# Nanobody mutations against Arabidopsis SUV3

The target was the mitochondrial DExH-box ATP-dependent RNA helicase DExH16 (SUV3) from Arabidopsis thaliana.

Target sequence: LVEDILKVTGDDVEVHTYERLSPLVPLKVPVSSVSSIKTGDCLVTFSRKDIYAYKKTIERAGKHLCSVVYGSLPPETRTAQATRFNDETNDFDVLVASDAIGMGLNLNISRIIFSTLQKYDGSETRDLTVSEIKQIAGRAGRFQSKFPIGEVTCLHKEDLPLLHSSLKSPSPILERAGLFPTFDLLS

Starting nanobody, numbered sequentially along its chain: DVQLVESGGGLVQPGGSLRLSCAASGFTFSEYAVGWFRQAPGKEREFIGAISWSGGDTYYAVSEKGRFTISRDNSKNTLYLQMNSLRPEDTAVYYCAAGEYSDTFDFEYDYWGQGTLVTVSS

This is the structural model for those sequences.
């Protein structure tokens, strides 16, 4: 346990940073063009159709190949996709994924890019919650990894205010594997 | 008029090999992911594997890994399935399918062929 690291210091943004040892940097500029996609990017979307549509769009630009991860993939396929994304020796250096990213997977993500801040939840289309945004964004960057500093942004500049305000909002708990035990800060 | 036409099926002895082909027409083949499925009598349709629009990415069902190889030739508008070390359990009708957005599962495929029968028997 790393209990000393988790001390609450009050009412500032560092409470969120201390719950993860890797810094998370909200970017002020959207990724509005395929030409701005770079190695280590994870484009997050919320339907299988959109995953494959974005994969095709990115790959047609000819600079990257995409691995895919979503919840209904067979476990062996999810593992193979993650391994290929993490492997520096091939061109599959971009990930297109659902909000199921990182559940039991080691993914070396440099930058999370939200394609939208809305999802269909089985009954209605709704905004992502603050907790959902933080959980997904927190997948960028890993302590002692290739990408120790994580970045997060959106495809559309119109989504940036909600992203930024959500990342500044208090969260009950943000858990990370290994060195980041959690505790209830405010709730 | 979209068509996917499988060929190369037939009777083969256990341990043998077959190469199936799927000829595509009526759409821009090189813009589609394509895959192979099979259906044995009395069973549900089973995914075998798929290959991305460019051929740069392939996916295989775990149970078929190592025996079957999927390839495509976009200049000939043709998808292939090489099947080795065939067993009686591989007896099925084999289908090719094409989908603009699908690389791995049958829920996303738009066009289907009529199938070619493969029988593995002594």
């Amino acid at each position: 346990l790393v209990e000393d690291i988790l001390k609450v210091t009050g009412d500032d943004v560092e409470v969120h940073t201390y719950e993860r040892l890797s810094p998370l940097v909200p970017l002020k500029v959207p990724v509005s063009s395929v030409s701005s996609i770079k190695t280590g990017d994870c484009l997050v979307t919320f339907s299988r159709k959109d995953i494959y549509a974005y994969k095709k769009t990115i790959e047609r630009a000819g600079k990257h190949l995409c691995s895919v991860v979503y919840g209904s993939l067979p476990p062996e396929t999810r593992t193979a996709q993650a391994t290929r994304f993490n492997d520096e020796t091939n061109d599959f250096d971009v990930l297109v994924a659902s909000d199921a990213i990182g559940m039991g997977l080691n993914l070396n993500i440099s930058r999370i890019i939200f394609s939208t801040l809305q999802k269909y939840d089985g009954s209605e289309t709704r905004d992502l919650t603050v907790s959902e945004i933080k959980q997904i964004a927190g997948r960028a960057g890993r302590f002692q990894s290739k990408f120790p500093i994580g970045e997060v942004t959106c495809l559309h500049k119109e989504d940036l205010p909600l992203l930024h305000s959500s990342l500044k909002s208090p969260s009950p708990i943000l858990e990370r594997a290994g060195l980041f035990p959690t505790f209830d800060l405010l709730s | 008029d979209v068509q996917l036409v499988e060929s190369g099926g037939g009777l083969v002895q256990p341990g043998g090999s077959l190469r199936l082909s799927c000829a595509a027409s009526g759409f821009t083949f090189s813009e589609y992911a394509v895959g192979w499925f099979r259906q044995a009598p009395g069973k549900e349709r089973e995914f075998i594997g798929a290959i991305s629009w460019s051929g740069g990415d392939t996916y295989y069902a775990v149970s078929e890994k190592g025996r079957f190889t999927i390839s495509r030739d976009n200049s000939k508008n043709t998808l292939y399935l090489q099947m080795n070390s065939l067993r009686p359990e591989d007896t099925a009708v084999y289908y090719c399918a094409a989908g603009e957005y699908s690389d791995t599962f049958d829920f996303e495929y738009d066009y289907w062929g009529q199938g070619t029968l493969v029988t593995v028997s002594s």

All structures and binding changes here came from a computational model assessing predicted interfaces, and none was measured.

Step 1. The first mutations were A33D+G56Y+Y59T, one in CDR1 and two in CDR2. The starting nanobody had no reliable placement on the target, so the old residues had no known partners. Predicted binding stayed just as poor, and the variant could not be placed either. The start remained the working design.

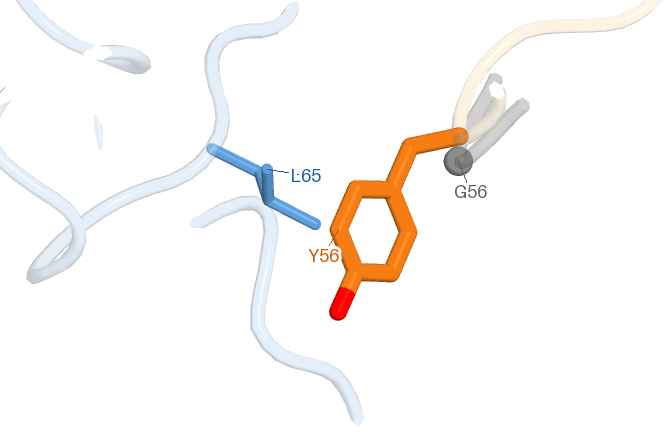
G56Y is shown near target Leu65, with the old side chain gray, the new one orange and target residues blue. Dashes in these pictures mark polar contacts in a single prediction; some don't hold up in repeat predictions, and the text doesn't count them.

Step 2. A33D+G56Y+F105M combined two of those mutations with a methionine for Phe105 in CDR3, which likewise had no assignable contacts. This left predicted binding unchanged. No convincing complex emerged, and the mutations were dropped.

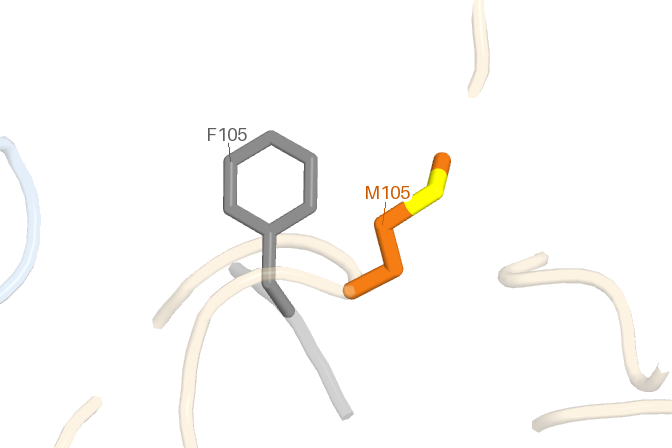
F105M is shown with the old binder laid onto the new pose and no target residue near enough to draw.

Step 3. D57Y+Y101W removed a CDR2 charge and enlarged a CDR3 ring in the still unplaced nanobody. The pair was predicted neither to strengthen nor to weaken binding. The pose stayed uncertain, and neither mutation was kept.

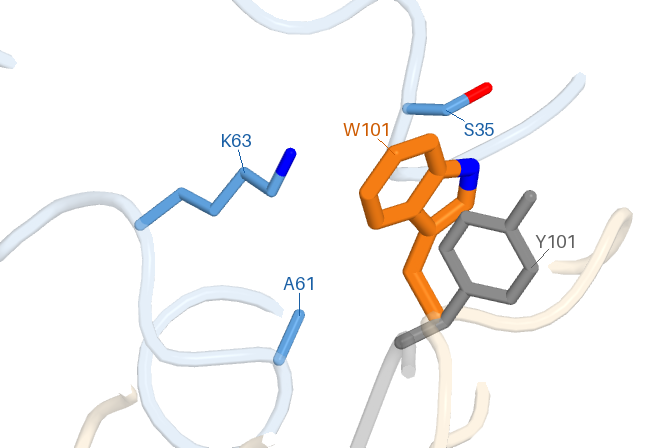
Y101W appears with target Ser35, Ala61 and Lys63, the old binder overlaid on the new pose.

Step 4. Y101V replaced the same tyrosine with a small, branched side chain. Predicted binding remained as poor as before. With no dependable pose to interpret, the start was still the working design.

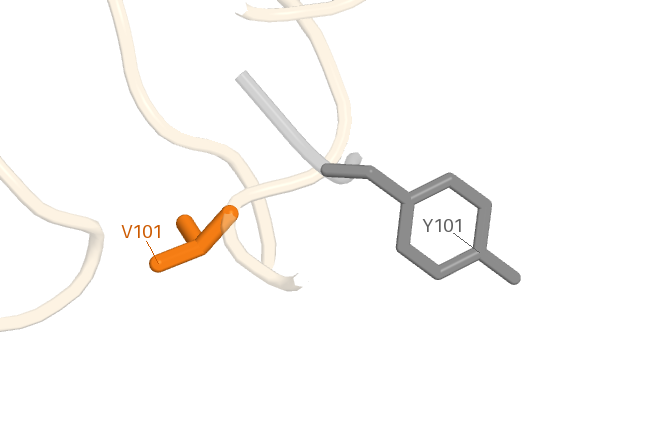
Y101V is shown with the old binder superimposed on the new pose and no target residue within drawing distance.

Step 5. G56Y+F105L put a ring in place of CDR2's Gly56 and a leucine in place of CDR3's Phe105, neither of which had defined contacts. Together they were predicted to strengthen binding, and the variant became the working design. The nanobody now had a credible pose, with its Tyr56 against target Leu65, although Leu105 had no consistent partner. That hydrophobic contact may have helped, but G56Y had brought no gain in steps 1 and 2, so the accompanying mutations seemed to matter.

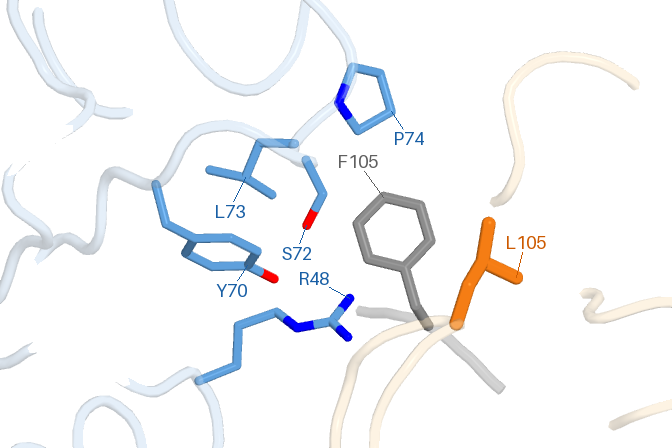
F105L is shown among target Arg48, Tyr70, Ser72, Leu73 and Pro74.

Step 6. A33D+S102P changed a CDR1 alanine and a CDR3 serine, neither in steady contact with the target. Binding was predicted to weaken, and both were discarded. The pose became unreliable again. Proline may have restricted the loop, or the added charge may have been poorly accommodated.

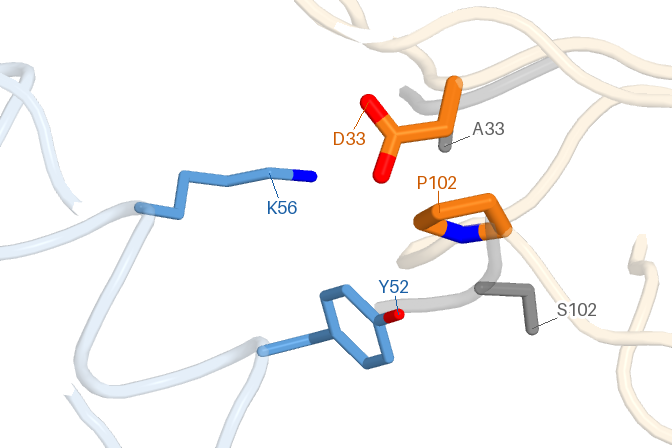
S102P and A33D appear with target Tyr52 and Lys56.

Step 7. T104F replaced a CDR3 threonine that only grazed target Tyr52 and Tyr70. Predicted binding hardly moved, so the working design kept threonine. The nanobody's Phe104 rested against target Tyr52 and Val68, and its Tyr101 also reached target Tyr52. The contacts did not explain why this extra packing brought no gain.

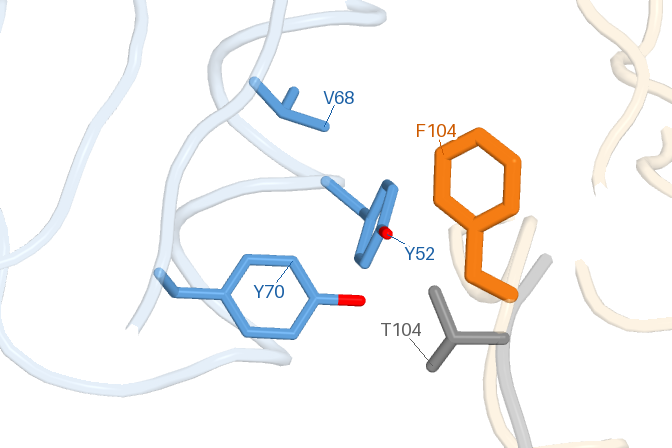
T104F is shown beside target Tyr52, Val68 and Tyr70.

Step 8. S52D placed an acid at the nanobody's Ser52, a CDR2 residue with no lasting target contact. This was predicted to weaken binding and was not retained. The nanobody lost its defined placement, perhaps because a carboxylate is harder to bury than a small hydroxyl.

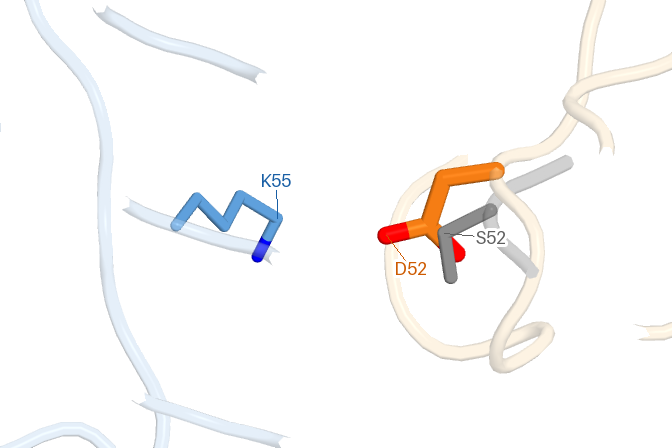
S52D appears with target Lys55.

Step 9. A33D+L105Y altered two nanobody residues that lacked steady target partners. The prediction was weaker binding, and the working design stood. No trustworthy pose remained. Tyrosine may have suited position 105 less than leucine, but A33D was shared with step 6 and could equally have been responsible.

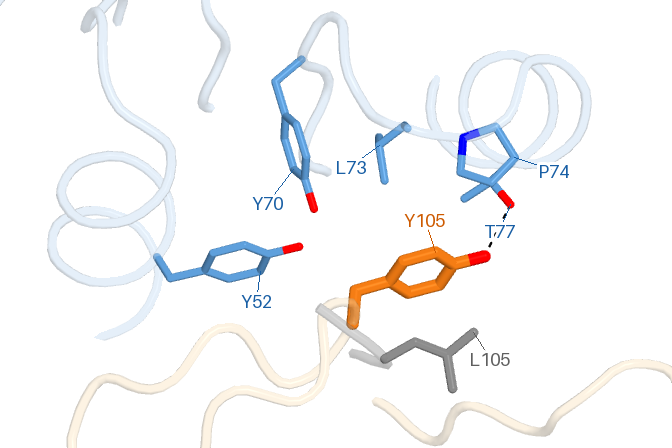
L105Y is shown with target Tyr52, Tyr70, Leu73, Pro74 and Thr77, the old binder laid onto the new pose.

Step 10. A33D+S54H+Y56R+T104Y spanned all three CDRs. Beforehand, the nanobody's Ala33 had no steady partner, its Ser54 brushed target Glu59, its Tyr56 lay against target Leu65, and its Thr104 grazed target Tyr52 and Tyr70. The combination was predicted to strengthen binding greatly and became the working design. In a shifted pose, Asp33 packed against target Lys56 and formed a salt bridge with it. His54 hydrogen-bonded to target Glu59 and took over the contact with target Leu65, Arg56 formed a salt bridge with target Asp91 while lying against target Phe92, and Tyr104 met target Tyr52. The nanobody's Glu100 moved its salt bridge from target Lys56 to target Arg60, and both it and Gly99 gained backbone hydrogen bonds to that lysine, while its Asp103 lost its packing against target Tyr52. Better pairing of opposite charges probably contributed, though no single mutation could take the credit.

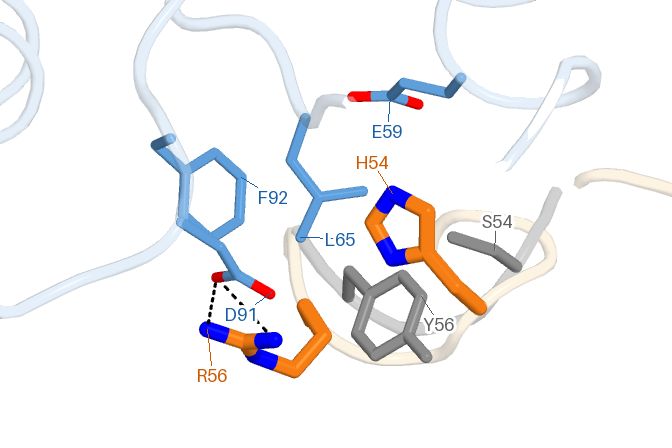
Y56R and S54H are shown with target Glu59, Leu65, Asp91 and Phe92.

Step 11. H54S+R56Y reversed the two CDR2 mutations, removing the histidine that touched target Glu59 and Leu65 and the arginine that engaged target Asp91 and Phe92. The reversal was predicted to weaken binding sharply and was set aside. The nanobody could no longer be placed reliably. A33D and T104Y were thus insufficient by themselves, and the previous gain appeared to need His54, Arg56 or both.

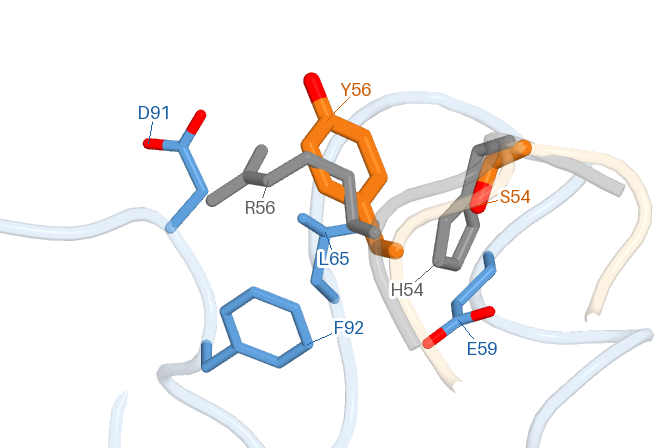
R56Y and H54S appear beside target Glu59, Leu65, Asp91 and Phe92.

Step 12. H54S+R56H+Y59W replaced the same two residues along with CDR2's Tyr59, which had rested on target Tyr52. Predicted binding weakened, leaving the working design as it was. Ser54 had no steady partner, His56 lay against target Leu65, and Trp59 only skimmed target Tyr52 and Lys55. The salt bridge to target Asp91 vanished, as did those from the nanobody's Glu31 and Glu100 to target Arg60 and from its Glu108 to target Lys49. These losses probably outweighed new packing by its Asp57 on target Phe92 and its Asp103 on target Tyr52.

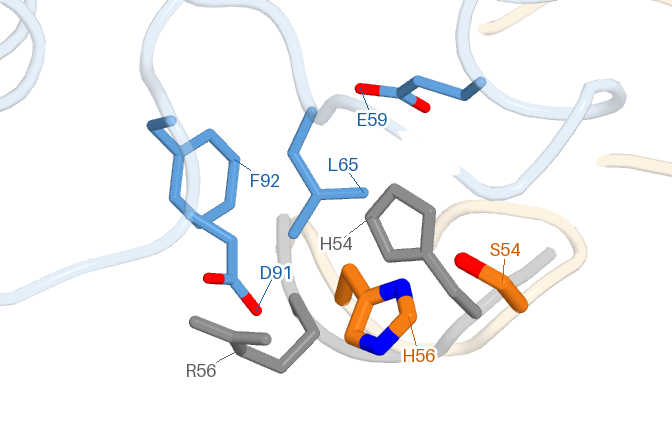
R56H and H54S are drawn with target Glu59, Leu65, Asp91 and Phe92.

Step 13. Y32Q+W53R+R56N+Y101W changed three aromatic residues and the arginine that engaged target Asp91 and Phe92. Tyr32 in CDR1 had grazed target Lys56, Tyr101 in CDR3 had packed against it, and Trp53 in CDR2 had covered target Lys56, Glu59 and Arg60. Much weaker binding was predicted, and none of the mutations was kept. No dependable pose survived. Losing the salt bridge and placing Arg53 near positive target residues were plausible causes, but could not be separated.

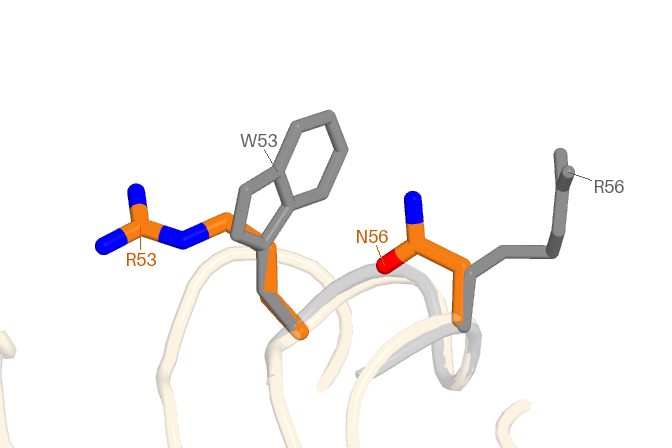
R56N and W53R are shown with the old binder overlaid on the new pose and no target residue close enough to draw.

Step 14. S30D+H54Y+Y59W+Y109S replaced Ser30 in CDR1 and Tyr109 in CDR3, both without steady contacts, plus His54, which touched target Glu59 and Leu65, and Tyr59, which lay on target Tyr52. The set was predicted to strengthen binding and was carried forward. Tyr54 hydrogen-bonded to target Lys55 and packed against target Glu59, Leu65 and Phe92, whereas Asp30, Trp59 and Ser109 had no regular partners. The nanobody's Asp103 returned to target Tyr52, and its Tyr104 added a backbone hydrogen bond to that residue and packing on target Val68. Its Asp57 no longer sat close to the like-charged target Glu59, though its Asp33 lost the bridge to target Lys56 and its Arg56 left target Phe92. Broader packing and less repulsion may explain the gain, but no mutation was tested alone.

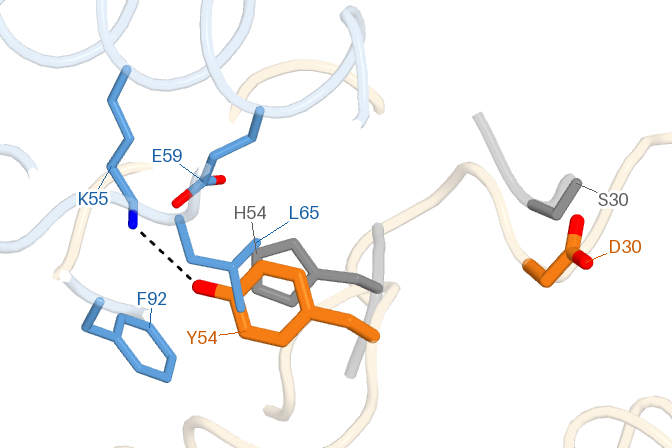
H54Y and S30D are shown with target Lys55, Glu59, Leu65 and Phe92.

Step 14 gave the best design overall, carrying S30D+A33D+S54Y+G56R+Y59W+T104Y+F105L+Y109S relative to the start. It was predicted to bind far more strongly than the starting nanobody, with moderate confidence in the modelled interface.

Final sequence: DVQLVESGGGLVQPGGSLRLSCAASGFTFDEYDVGWFRQAPGKEREFIGAISWYGRDTWYAVSEKGRFTISRDNSKNTLYLQMNSLRPEDTAVYYCAAGEYSDYLDFESDYWGQGTLVTVSS

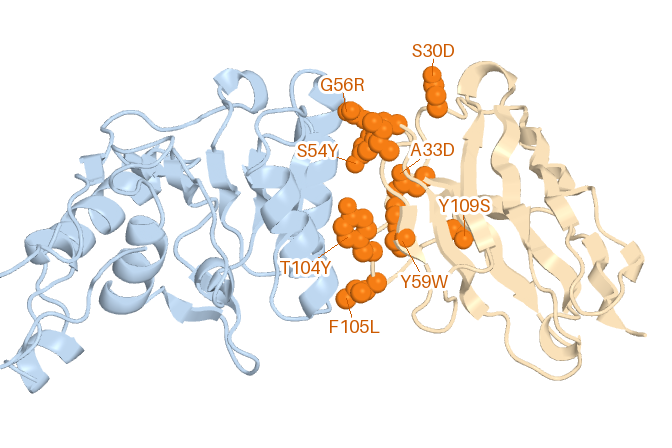
The whole final complex shows the target in pale blue, the binder in pale orange and the side chains that differ from the start as orange spheres.

In CDR2, the predictions favored a ring capable of hydrogen bonding at position 54, with tyrosine reaching target Lys55, Leu65 and Phe92, and an arginine at 56 opposite target Asp91. Beside them, the nanobody's Trp53 lay against target Glu59 and its Asp57 paired with target Arg84. In CDR1, the acidic Glu31 complemented target Arg60.

In CDR3, the favored design had tyrosine at 104, packing among target Tyr52, Val68, Leu73 and Gln81 and hydrogen-bonding to target Gln81 and Arg84. Leucine at 105 fitted against target Arg48, Tyr70, Ser72 and Pro74. The nanobody's Glu100 and Tyr101 held target Lys56 through a backbone hydrogen bond and packing respectively, and its Asp103 paired with target Arg48.

The predictions disfavored aspartate at binder position 52 and giving up the side chains at 54 and 56 together. Pro102, Tyr105 and Arg53 in the binder were also suspect, though tried only in combinations, and phenylalanine at 104 alone brought no clear benefit. Every predicted gain came from a set of mutations, so the support was strongest for aromatic packing and complementary charges working together.